# Side-chain changes in a minibinder against a DUF3870 domain protein

A lone tryptophan, carried on a helix, marked this binding site on a DUF3870 domain-containing protein from Eubacteriales. Most of the remaining site consisted of loops. Every structure and effect described here came from computational prediction, not from measurement.

The target, possibly one domain of the full protein: MNEYELERGPGGAETRTYFVIGESRTNADNAITTIYGSFYMAFEVSELTEQVVAFGCTHTIELTEQFLRKLFLGQHFPSIDTWLEEVLERRYGGSSRRAVLVSYRDALKRYRAMRRGGCPQKI

The starting 87-residue minibinder: DALEELLRRIRERNRAAAAEFKDHKGETFAITAFIDNDGRPMVEVRFARDPSRRYHIASMTYEDYRLTARFDENGNLLSAEAERLPQ

Structure prediction before any mutation:
Amino acid sequence: MNEYELERGPGGAETRTYFVIGESRTNADNAITTIYGSFYMAFEVSELTEQVVAFGCTHTIELTEQFLRKLFLGQHFPSIDTWLEEVLERRYGGSSRRAVLVSYRDALKRYRAMRRGGCPQKI
Amino acid sequence: DALEELLRRIRERNRAAAAEFKDHKGETFAITAFIDNDGRPMVEVRFARDPSRRYHIASMTYEDYRLTARFDENGNLLSAEAERLPQ
């Protein structure tokens, strides 16, 4: 392993992060009472490397959150759509994988909007 | 091809790694290696002084440094290094 691999300067780079949350609705029924929750995933993404440095989610069991955290941590946040869809299909199973994928895409959309704050953007 | 097989394995296991470095003025830059959505290996350099700019490389020269990323056969990043070139 090369000495440079994870070496950082003194005091670190003080790298900034973006904090984004993606949402997936579990039920579109809005008649009288909404009794279903939304699934949320929160990401902290390094400004400099675009790696996921922190992950959390709600409205699921702890084991599921741990699995998803392991899946996302360290990934290059904007470039994993295809890989995520494939890995969820092979390893996650069931219909709940769609909620994860939709939440990621929602978070990515928001992240991209934040990154373009220094550049002109469409709505 | 051994390189193509390595990159395929990166897609399946560990898809990204990064390291941060200091240039000769003490400013931070980072080398990030990852697999993009089209399955292509990417090496990207970013500078803390202007993080909106990025360069995609397998290697490049920056201020007398040669910047290089390497991967193992399982697709994990082995190294991301900056080597100061002789004057």

Residues below belong to the binder unless marked as the target's. At the start, Arg15 lay against that tryptophan, target Trp83, while Asn37 hydrogen-bonded to the backbone of target Pro78, Asp81 and Thr82. Phe34 rested on target His76 and Ser79, and Arg46 formed a salt bridge with target Glu50.

## 1. L7F and S59T

The first variant combined L7F in helix 1 with S59T in strand 4, and the modelled interaction became much stronger. Neither position held a consistent target contact before or after. The binder shifted on the target, with Arg46 gaining a hydrogen bond to the backbone of target Leu48 and Pro51 leaving target Glu47. Phenylalanine may have improved internal packing, and threonine generally suits strands, but the contacts did not explain so large a gain. This variant became the current lead.

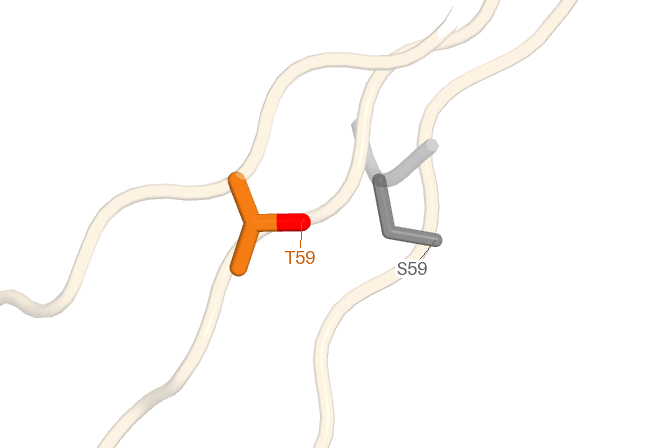
S59T with the old binder overlaid on the new pose, the old side chain gray and the new orange; target residues, blue elsewhere, are too distant to appear. Throughout, dashed lines are the polar contacts of just the one model drawn; the text counts only contacts that most of the models share.

## 2. F21V and F29W

Adding F21V in strand 1 and F29W in strand 2 gave a better predicted binder. Neither phenylalanine had engaged the target steadily, whereas Val21 settled against target Leu6 and Trp29 grazed target Leu48. Farther off, Arg40 met target Lys122, and Glu44 hydrogen-bonded to the backbone of target Cys119, although Arg46 lost its recently formed hydrogen bond. Nonpolar contact with the leucines and a closer fit to the target's C-terminal tail could both have helped. The two mutations were carried forward together.

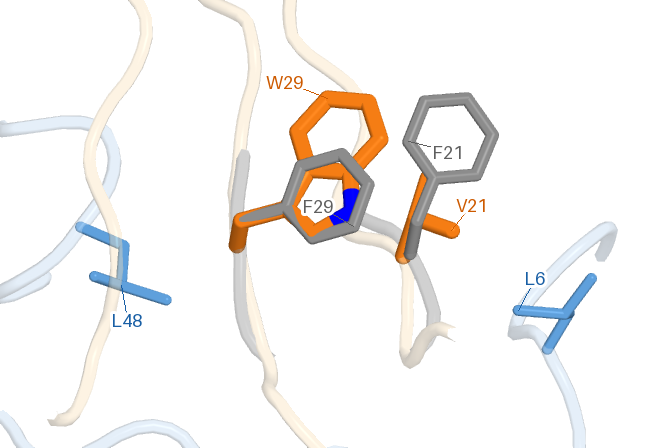
F21V and F29W near target Leu6 and Leu48, with the old binder overlaid on the new pose.

## 3. N37A and E44V

With N37A in a loop and E44V in strand 3, the design was expected to be a much weaker binder than the current lead. Asn37 had hydrogen-bonded to the backbone of target Pro78, Ile80, Asp81 and Thr82; alanine only brushed that region. Val44 still touched target Pro120 but could not bond to target Cys119. Both mutations removed polar groups that satisfied exposed target backbone, a plausible cost that could not be divided between them.

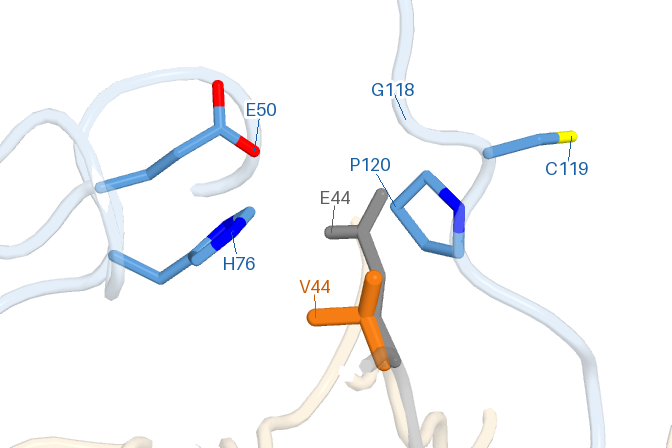
E44V beside target Glu50, His76, Cys119 and Pro120.

## 4. K22Y

K22Y, alone in strand 1, strengthened the modelled interaction. The lysine had scarcely reached target Leu6, but tyrosine lay against target Arg8 and hydrogen-bonded to it. An aromatic ring bearing a hydroxyl probably suited that arginine better than another positive charge did. The backbones of Asn14 and Phe47 also gained hydrogen bonds to target Gln75 and Arg116, respectively, while a few contacts lapsed, including the bond from Glu20 to target Thr15. The current lead now included Tyr22.

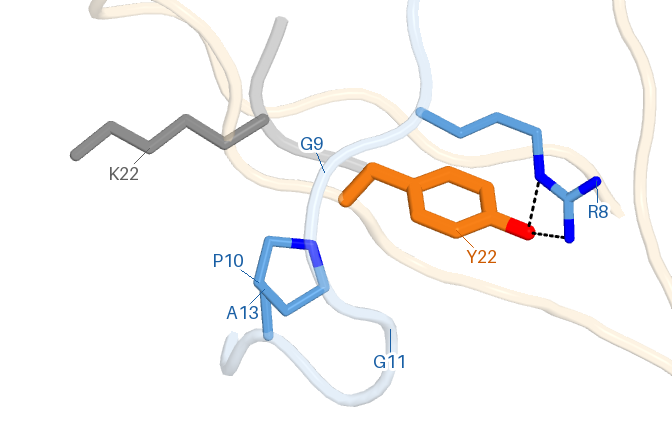
K22Y near target Arg8, Gly9 and Pro10, with the old binder overlaid on the new pose.

## 5. K25Y and R53M

Two loop mutations, K25Y and R53M, produced a far poorer predicted binder. Neither original residue had made a lasting target contact, and the variant could not be placed reliably on the target. Two positive charges had given way to more hydrophobic groups, but no contact accounted for the result.

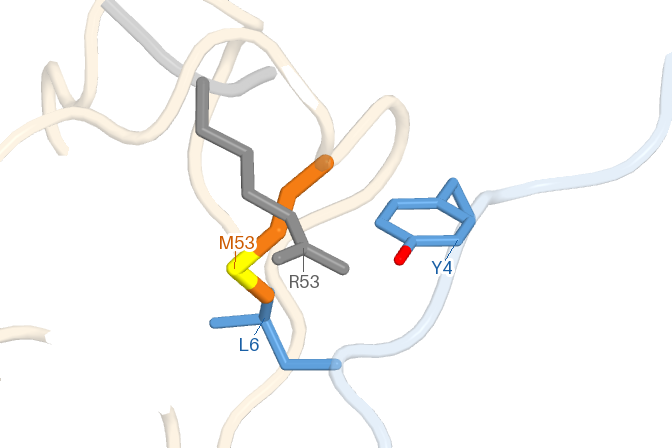
R53M near target Tyr4 and Leu6, with the variant superimposed on the lead's pose.

## 6. Y22K and E44A

When Y22K restored the lysine and E44A shortened the glutamate, the modelled interaction weakened sharply. Position 22 let go of target Arg8, and Ala44 kept its contact with target Pro120 without the hydrogen bond to target Cys119. The binder moved, and Phe47 lost its backbone bond to target Arg116. Variant 4 had already favored tyrosine over lysine, and losing the glutamate may have added to the cost, despite removing a negative charge near target Glu50.

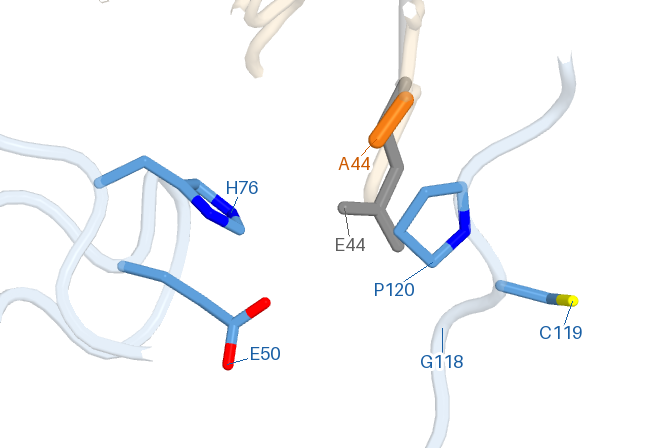
E44A with target Glu50, Gly118, Cys119 and Pro120.

## 7. R46V and F47Y

The neighboring strand 3 mutations R46V and F47Y made a much poorer predicted binder. Arg46 had touched target Leu48, paired with target Glu50 and hydrogen-bonded to the backbone of target Arg116. Valine, short and uncharged, retained only the leucine contact. Tyr47 kept neither the phenylalanine's contact with target Leu6 nor its backbone bond to target Arg116, so either mutation could have been costly.

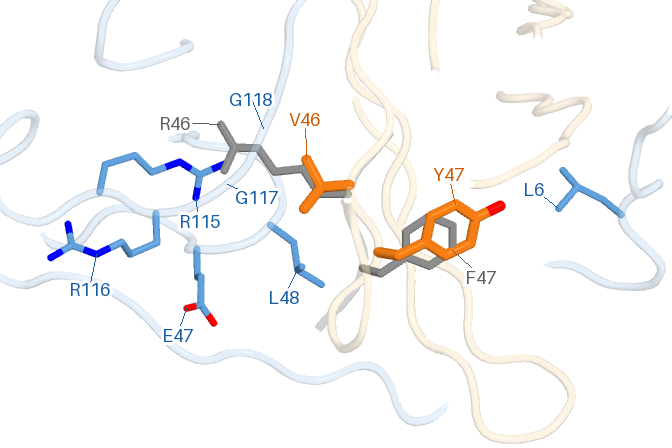
R46V and F47Y among target Leu6, Leu48, Arg115 and Arg116.

## 8. R46T and H56R

A variant carrying R46T and the loop mutation H56R was expected to bind much more weakly. Thr46 touched target Leu48 and bonded to its backbone, but offered no charge to target Glu50. Arg56 preserved the main-chain pairing with target Tyr4 and leaned on that residue instead of target Glu3. The missing salt bridge and lost bonds to target Arg116 were plausible causes, though H56R could also have contributed.

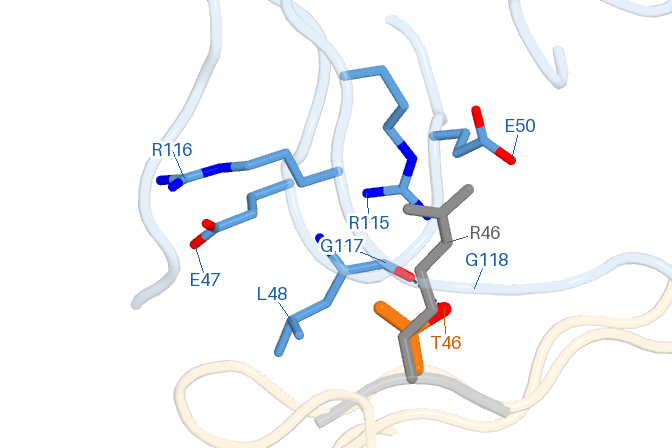
R46T beside target Leu48, Glu50, Arg115 and Arg116.

## 9. P41N and H56Y

Pairing P41N in strand 3 with H56Y greatly weakened the modelled interaction. Asn41 maintained the main-chain hydrogen bonding to target Ile123 but lost the proline's packing against it, perhaps because an amide is a poor partner for isoleucine. Tyr56 rested on target Tyr4 without the histidine's backbone pairing there or its contact with target Glu3. Contacts were thus lost at both ends of the target chain.

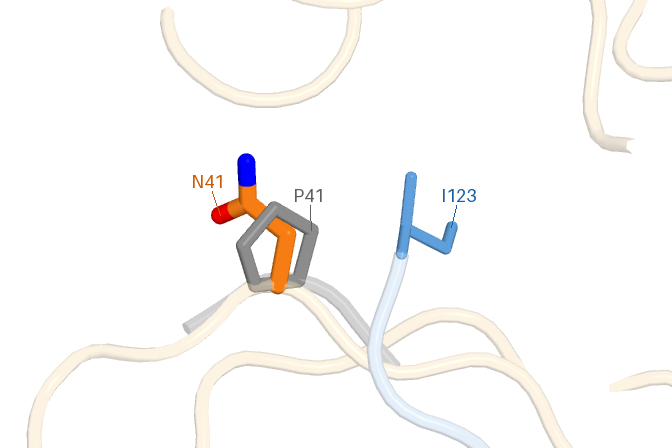
P41N next to target Ile123.

## 10. A17Y

The single loop mutation A17Y yielded a poorer predicted binder. Ala17 had sat against target Gln51, with its backbone hydrogen-bonded to both that residue and target Gly74. Tyrosine lost these bonds and only skimmed the glutamine. The larger side chain probably kept the loop from approaching closely enough for its main chain to bond.

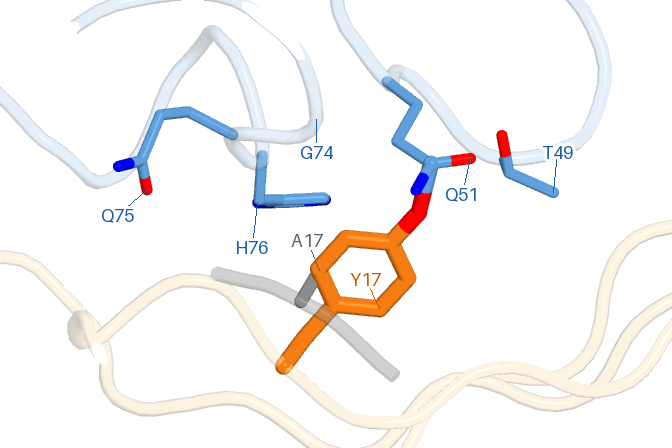
A17Y near target Thr49, Gln51 and Gly74.

## 11. A48L

After A48L, in the loop following strand 3, the modelled interaction was far weaker. Alanine and leucine both contacted target Leu48, so the added bulk found no new partner, while adjacent Phe47 lost its backbone hydrogen bond to target Arg116. Leucine may have crowded a spot where a methyl group was enough, displacing the neighboring main chain.

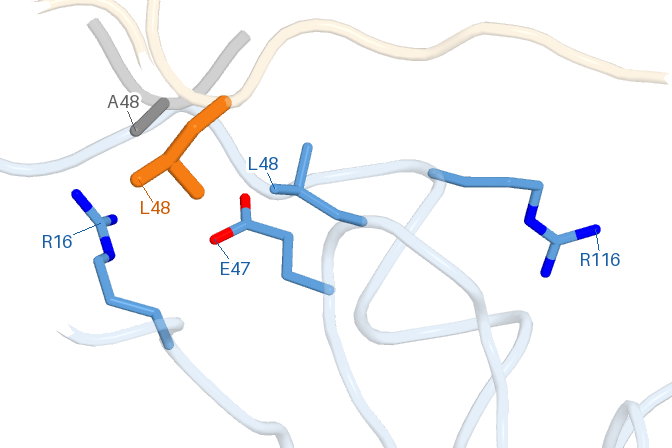
A48L with target Arg16, Glu47, Leu48 and Arg116.

## 12. F34S and E44K

F34S in strand 2, together with E44K, left a design expected to be a far weaker binder. It had no dependable modelled placement, so only the old contacts offered clues. Serine removed a ring that had rested on target His76, Ser79 and Pro120. Lysine might have complemented target Glu50, but it cannot accept a backbone hydrogen bond as the glutamate presumably had from target Cys119. Either loss could have mattered.

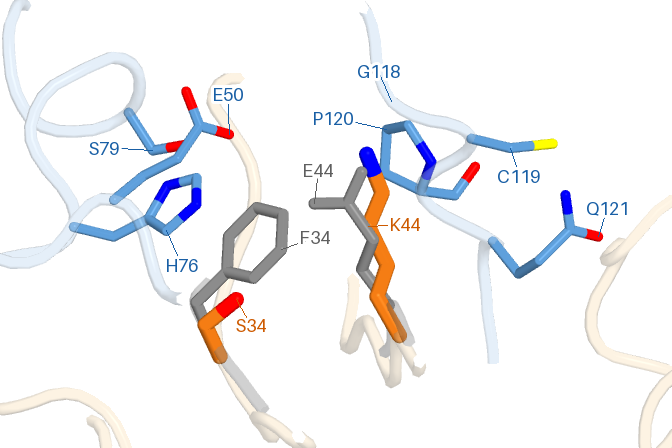
F34S and E44K near target Glu50, His76, Ser79 and Pro120, with the variant superimposed on the lead's pose.

## 13. R46W

R46W by itself gave a much poorer predicted binder. Its position on the target was uncertain, leaving the tryptophan's contacts unknown, but this variant did isolate the importance of Arg46. A rigid, neutral ring presumably could not replace a flexible cation that reached both target Glu50 and the backbone of target Arg116, even though that cation lay near the like charge of target Arg115.

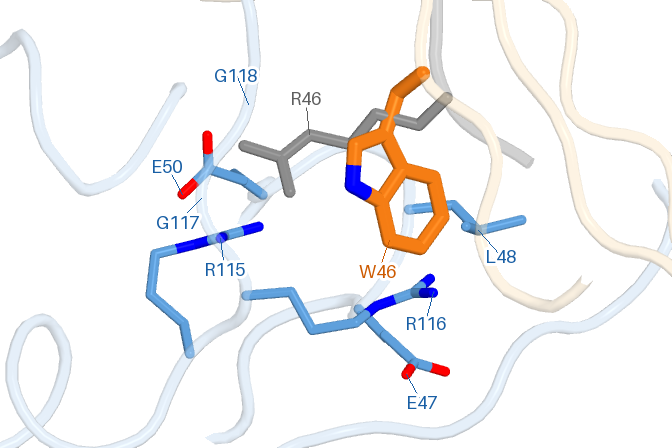
R46W superimposed on the lead's pose, beside target Leu48, Glu50 and Arg116.

## 14. A16G

The loop mutation A16G removed just a methyl group, yet the modelled interaction became much weaker. Ala16 had only brushed target Gly74 and Gln75, and glycine still grazed the latter. The clearer losses lay elsewhere: Asn14 gave up its backbone bond to target Gln75, and Arg46 lost its packing against target Glu50 and its bond to target Arg116. Glycine's flexibility may have loosened a loop that helped seat the binder.

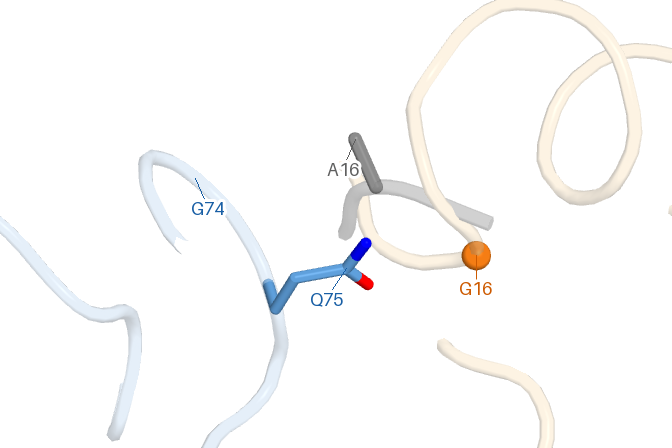
A16G beside target Gly74 and Gln75.

## 15. N14Y and A17I

Introducing N14Y and A17I into the same loop resulted in a far poorer predicted binder. No trustworthy arrangement of the complex emerged. In the current lead, Asn14 touched target Trp83 and bonded through its backbone to target Gln75, while Ala17 held target Gln51 and Gly74. Larger side chains may have obstructed this close approach, although their separate effects were unknown.

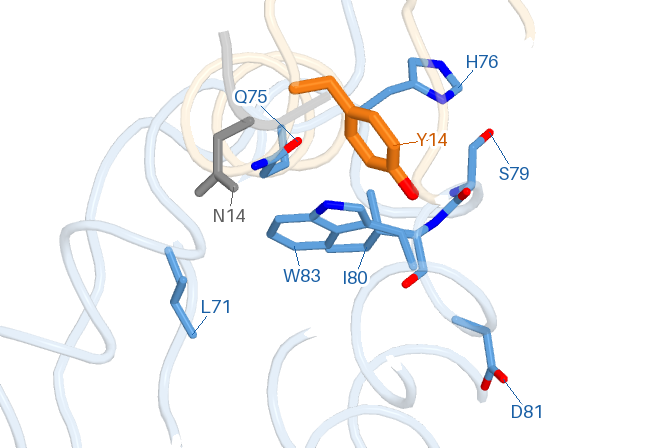
N14Y superimposed on the lead's pose, near target Gln75, Ser79 and Trp83.

## 16. A17L and D23G

The variant with A17L and the strand 1 mutation D23G was expected to be a much weaker binder. Its new contacts could not be assigned with confidence. Leucine, like tyrosine and isoleucine before it, may have been too large beside target Gln51 and Gly74. Asp23 had no regular partner on the target, but glycine there could have destabilized the strand.

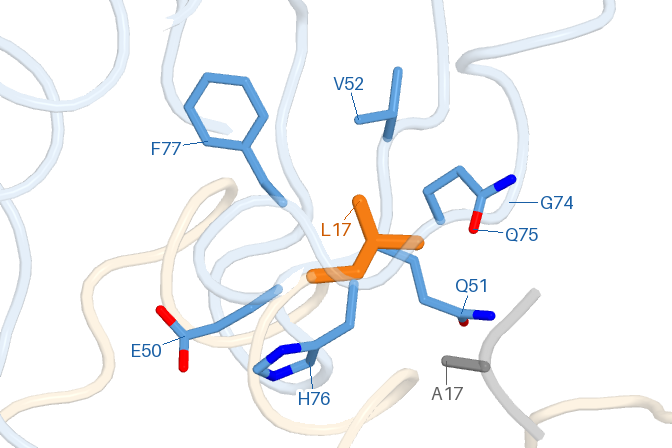
A17L near target Gln51, Gly74 and His76, with the variant superimposed on the lead's pose.

## 17. R46H and A58R

Combining R46H with A58R in strand 4 made the modelled interaction far weaker and left the binding geometry unresolved. Histidine is shorter than arginine and usually neutral, so it was unlikely to preserve the salt bridge to target Glu50. Arg58 also put a long, charged side chain where alanine had lightly touched target Leu6, a second possible penalty.

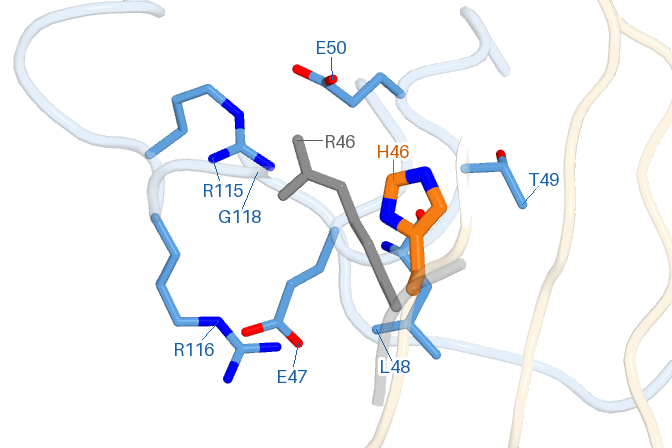
R46H superimposed on the lead's pose, among target Leu48, Glu50, Arg115 and Arg116.

## 18. V45S

With V45S in strand 3, the design became a much poorer predicted binder. Valine had made only glancing contact with target Leu6, and serine made none that persisted. However, both Arg46 and Phe47 lost their hydrogen bonds to target Arg116. Valine favors strand geometry, so its likely role was to hold these neighbors in position.

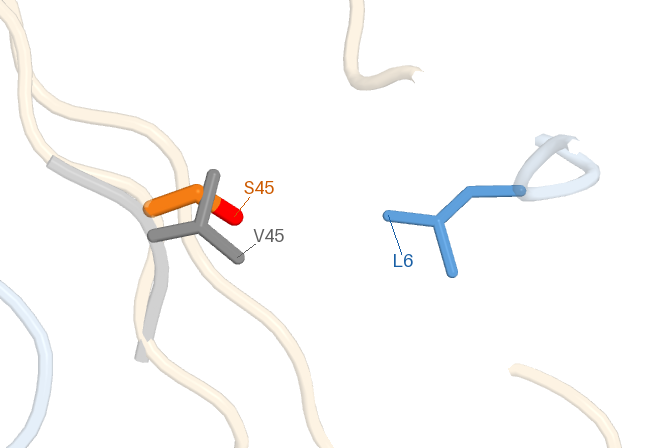
V45S near target Leu6.

## 19. T61Y

T61Y in strand 4 weakened the modelled interaction. Threonine had hardly reached target Arg8, whereas tyrosine lay against it, and Tyr22 gained contact with target Gly9. These added contacts did not explain the decline; losing a strand-favoring threonine was one possibility.

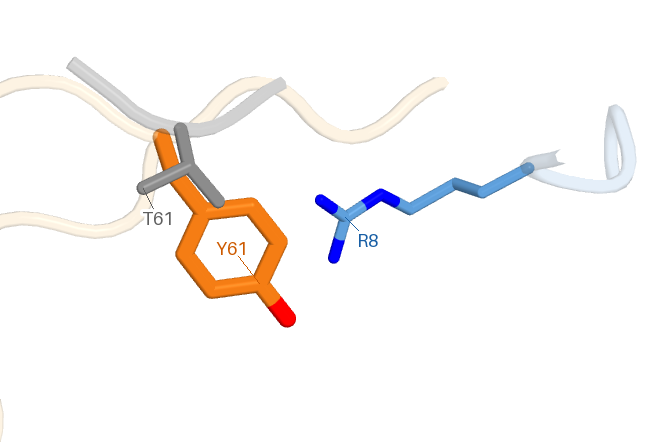
T61Y beside target Arg8.

## The final design

Variant 4 ranked highest overall and was a far better predicted binder than the start, with a confidently modelled interface. It carried L7F, F21V, K22Y, F29W and S59T. In this complex, Phe7 rested on target Ile123, Val21 on target Thr15 and Trp29 on target Leu6, all different from their contacts when first introduced.

Its sequence: DALEELFRRIRERNRAAAAEVYDHKGETWAITAFIDNDGRPMVEVRFARDPSRRYHIATMTYEDYRLTARFDENGNLLSAEAERLPQ

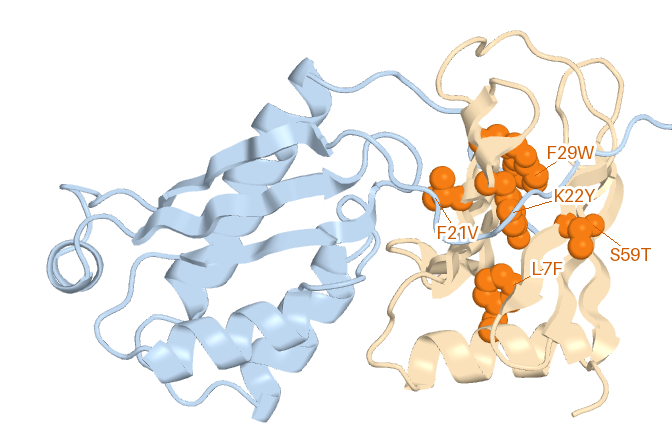
The final complex, with the target pale blue, the binder pale orange and side chains that differ from the start as orange spheres.

## What this target wants from a binder

The predictions favored a binder that held both ends of the target through main-chain hydrogen bonds. His56 and Ile57 paired with the stretch from target Tyr4 to Leu6, while Pro41 and Val43 paired with target Ile123 and Gln121.

Among the larger side chains, single mutations most clearly supported arginine at position 46, reaching target Glu50 and Arg116, and tyrosine at 22, against target Arg8. Paired mutations suggested, less directly, an amide at 37 and a carboxylate at 44 for exposed target backbone, and a phenyl ring at 34 against target His76 and Pro120.

The predictions also favored alanine at 16, 17 and 48 and valine at 45, apparently to keep the backbone close and well positioned. They argued against bulk at 17 or 48, glycine at 16, serine at 45, tyrosine at 61 and every tested replacement of Arg46.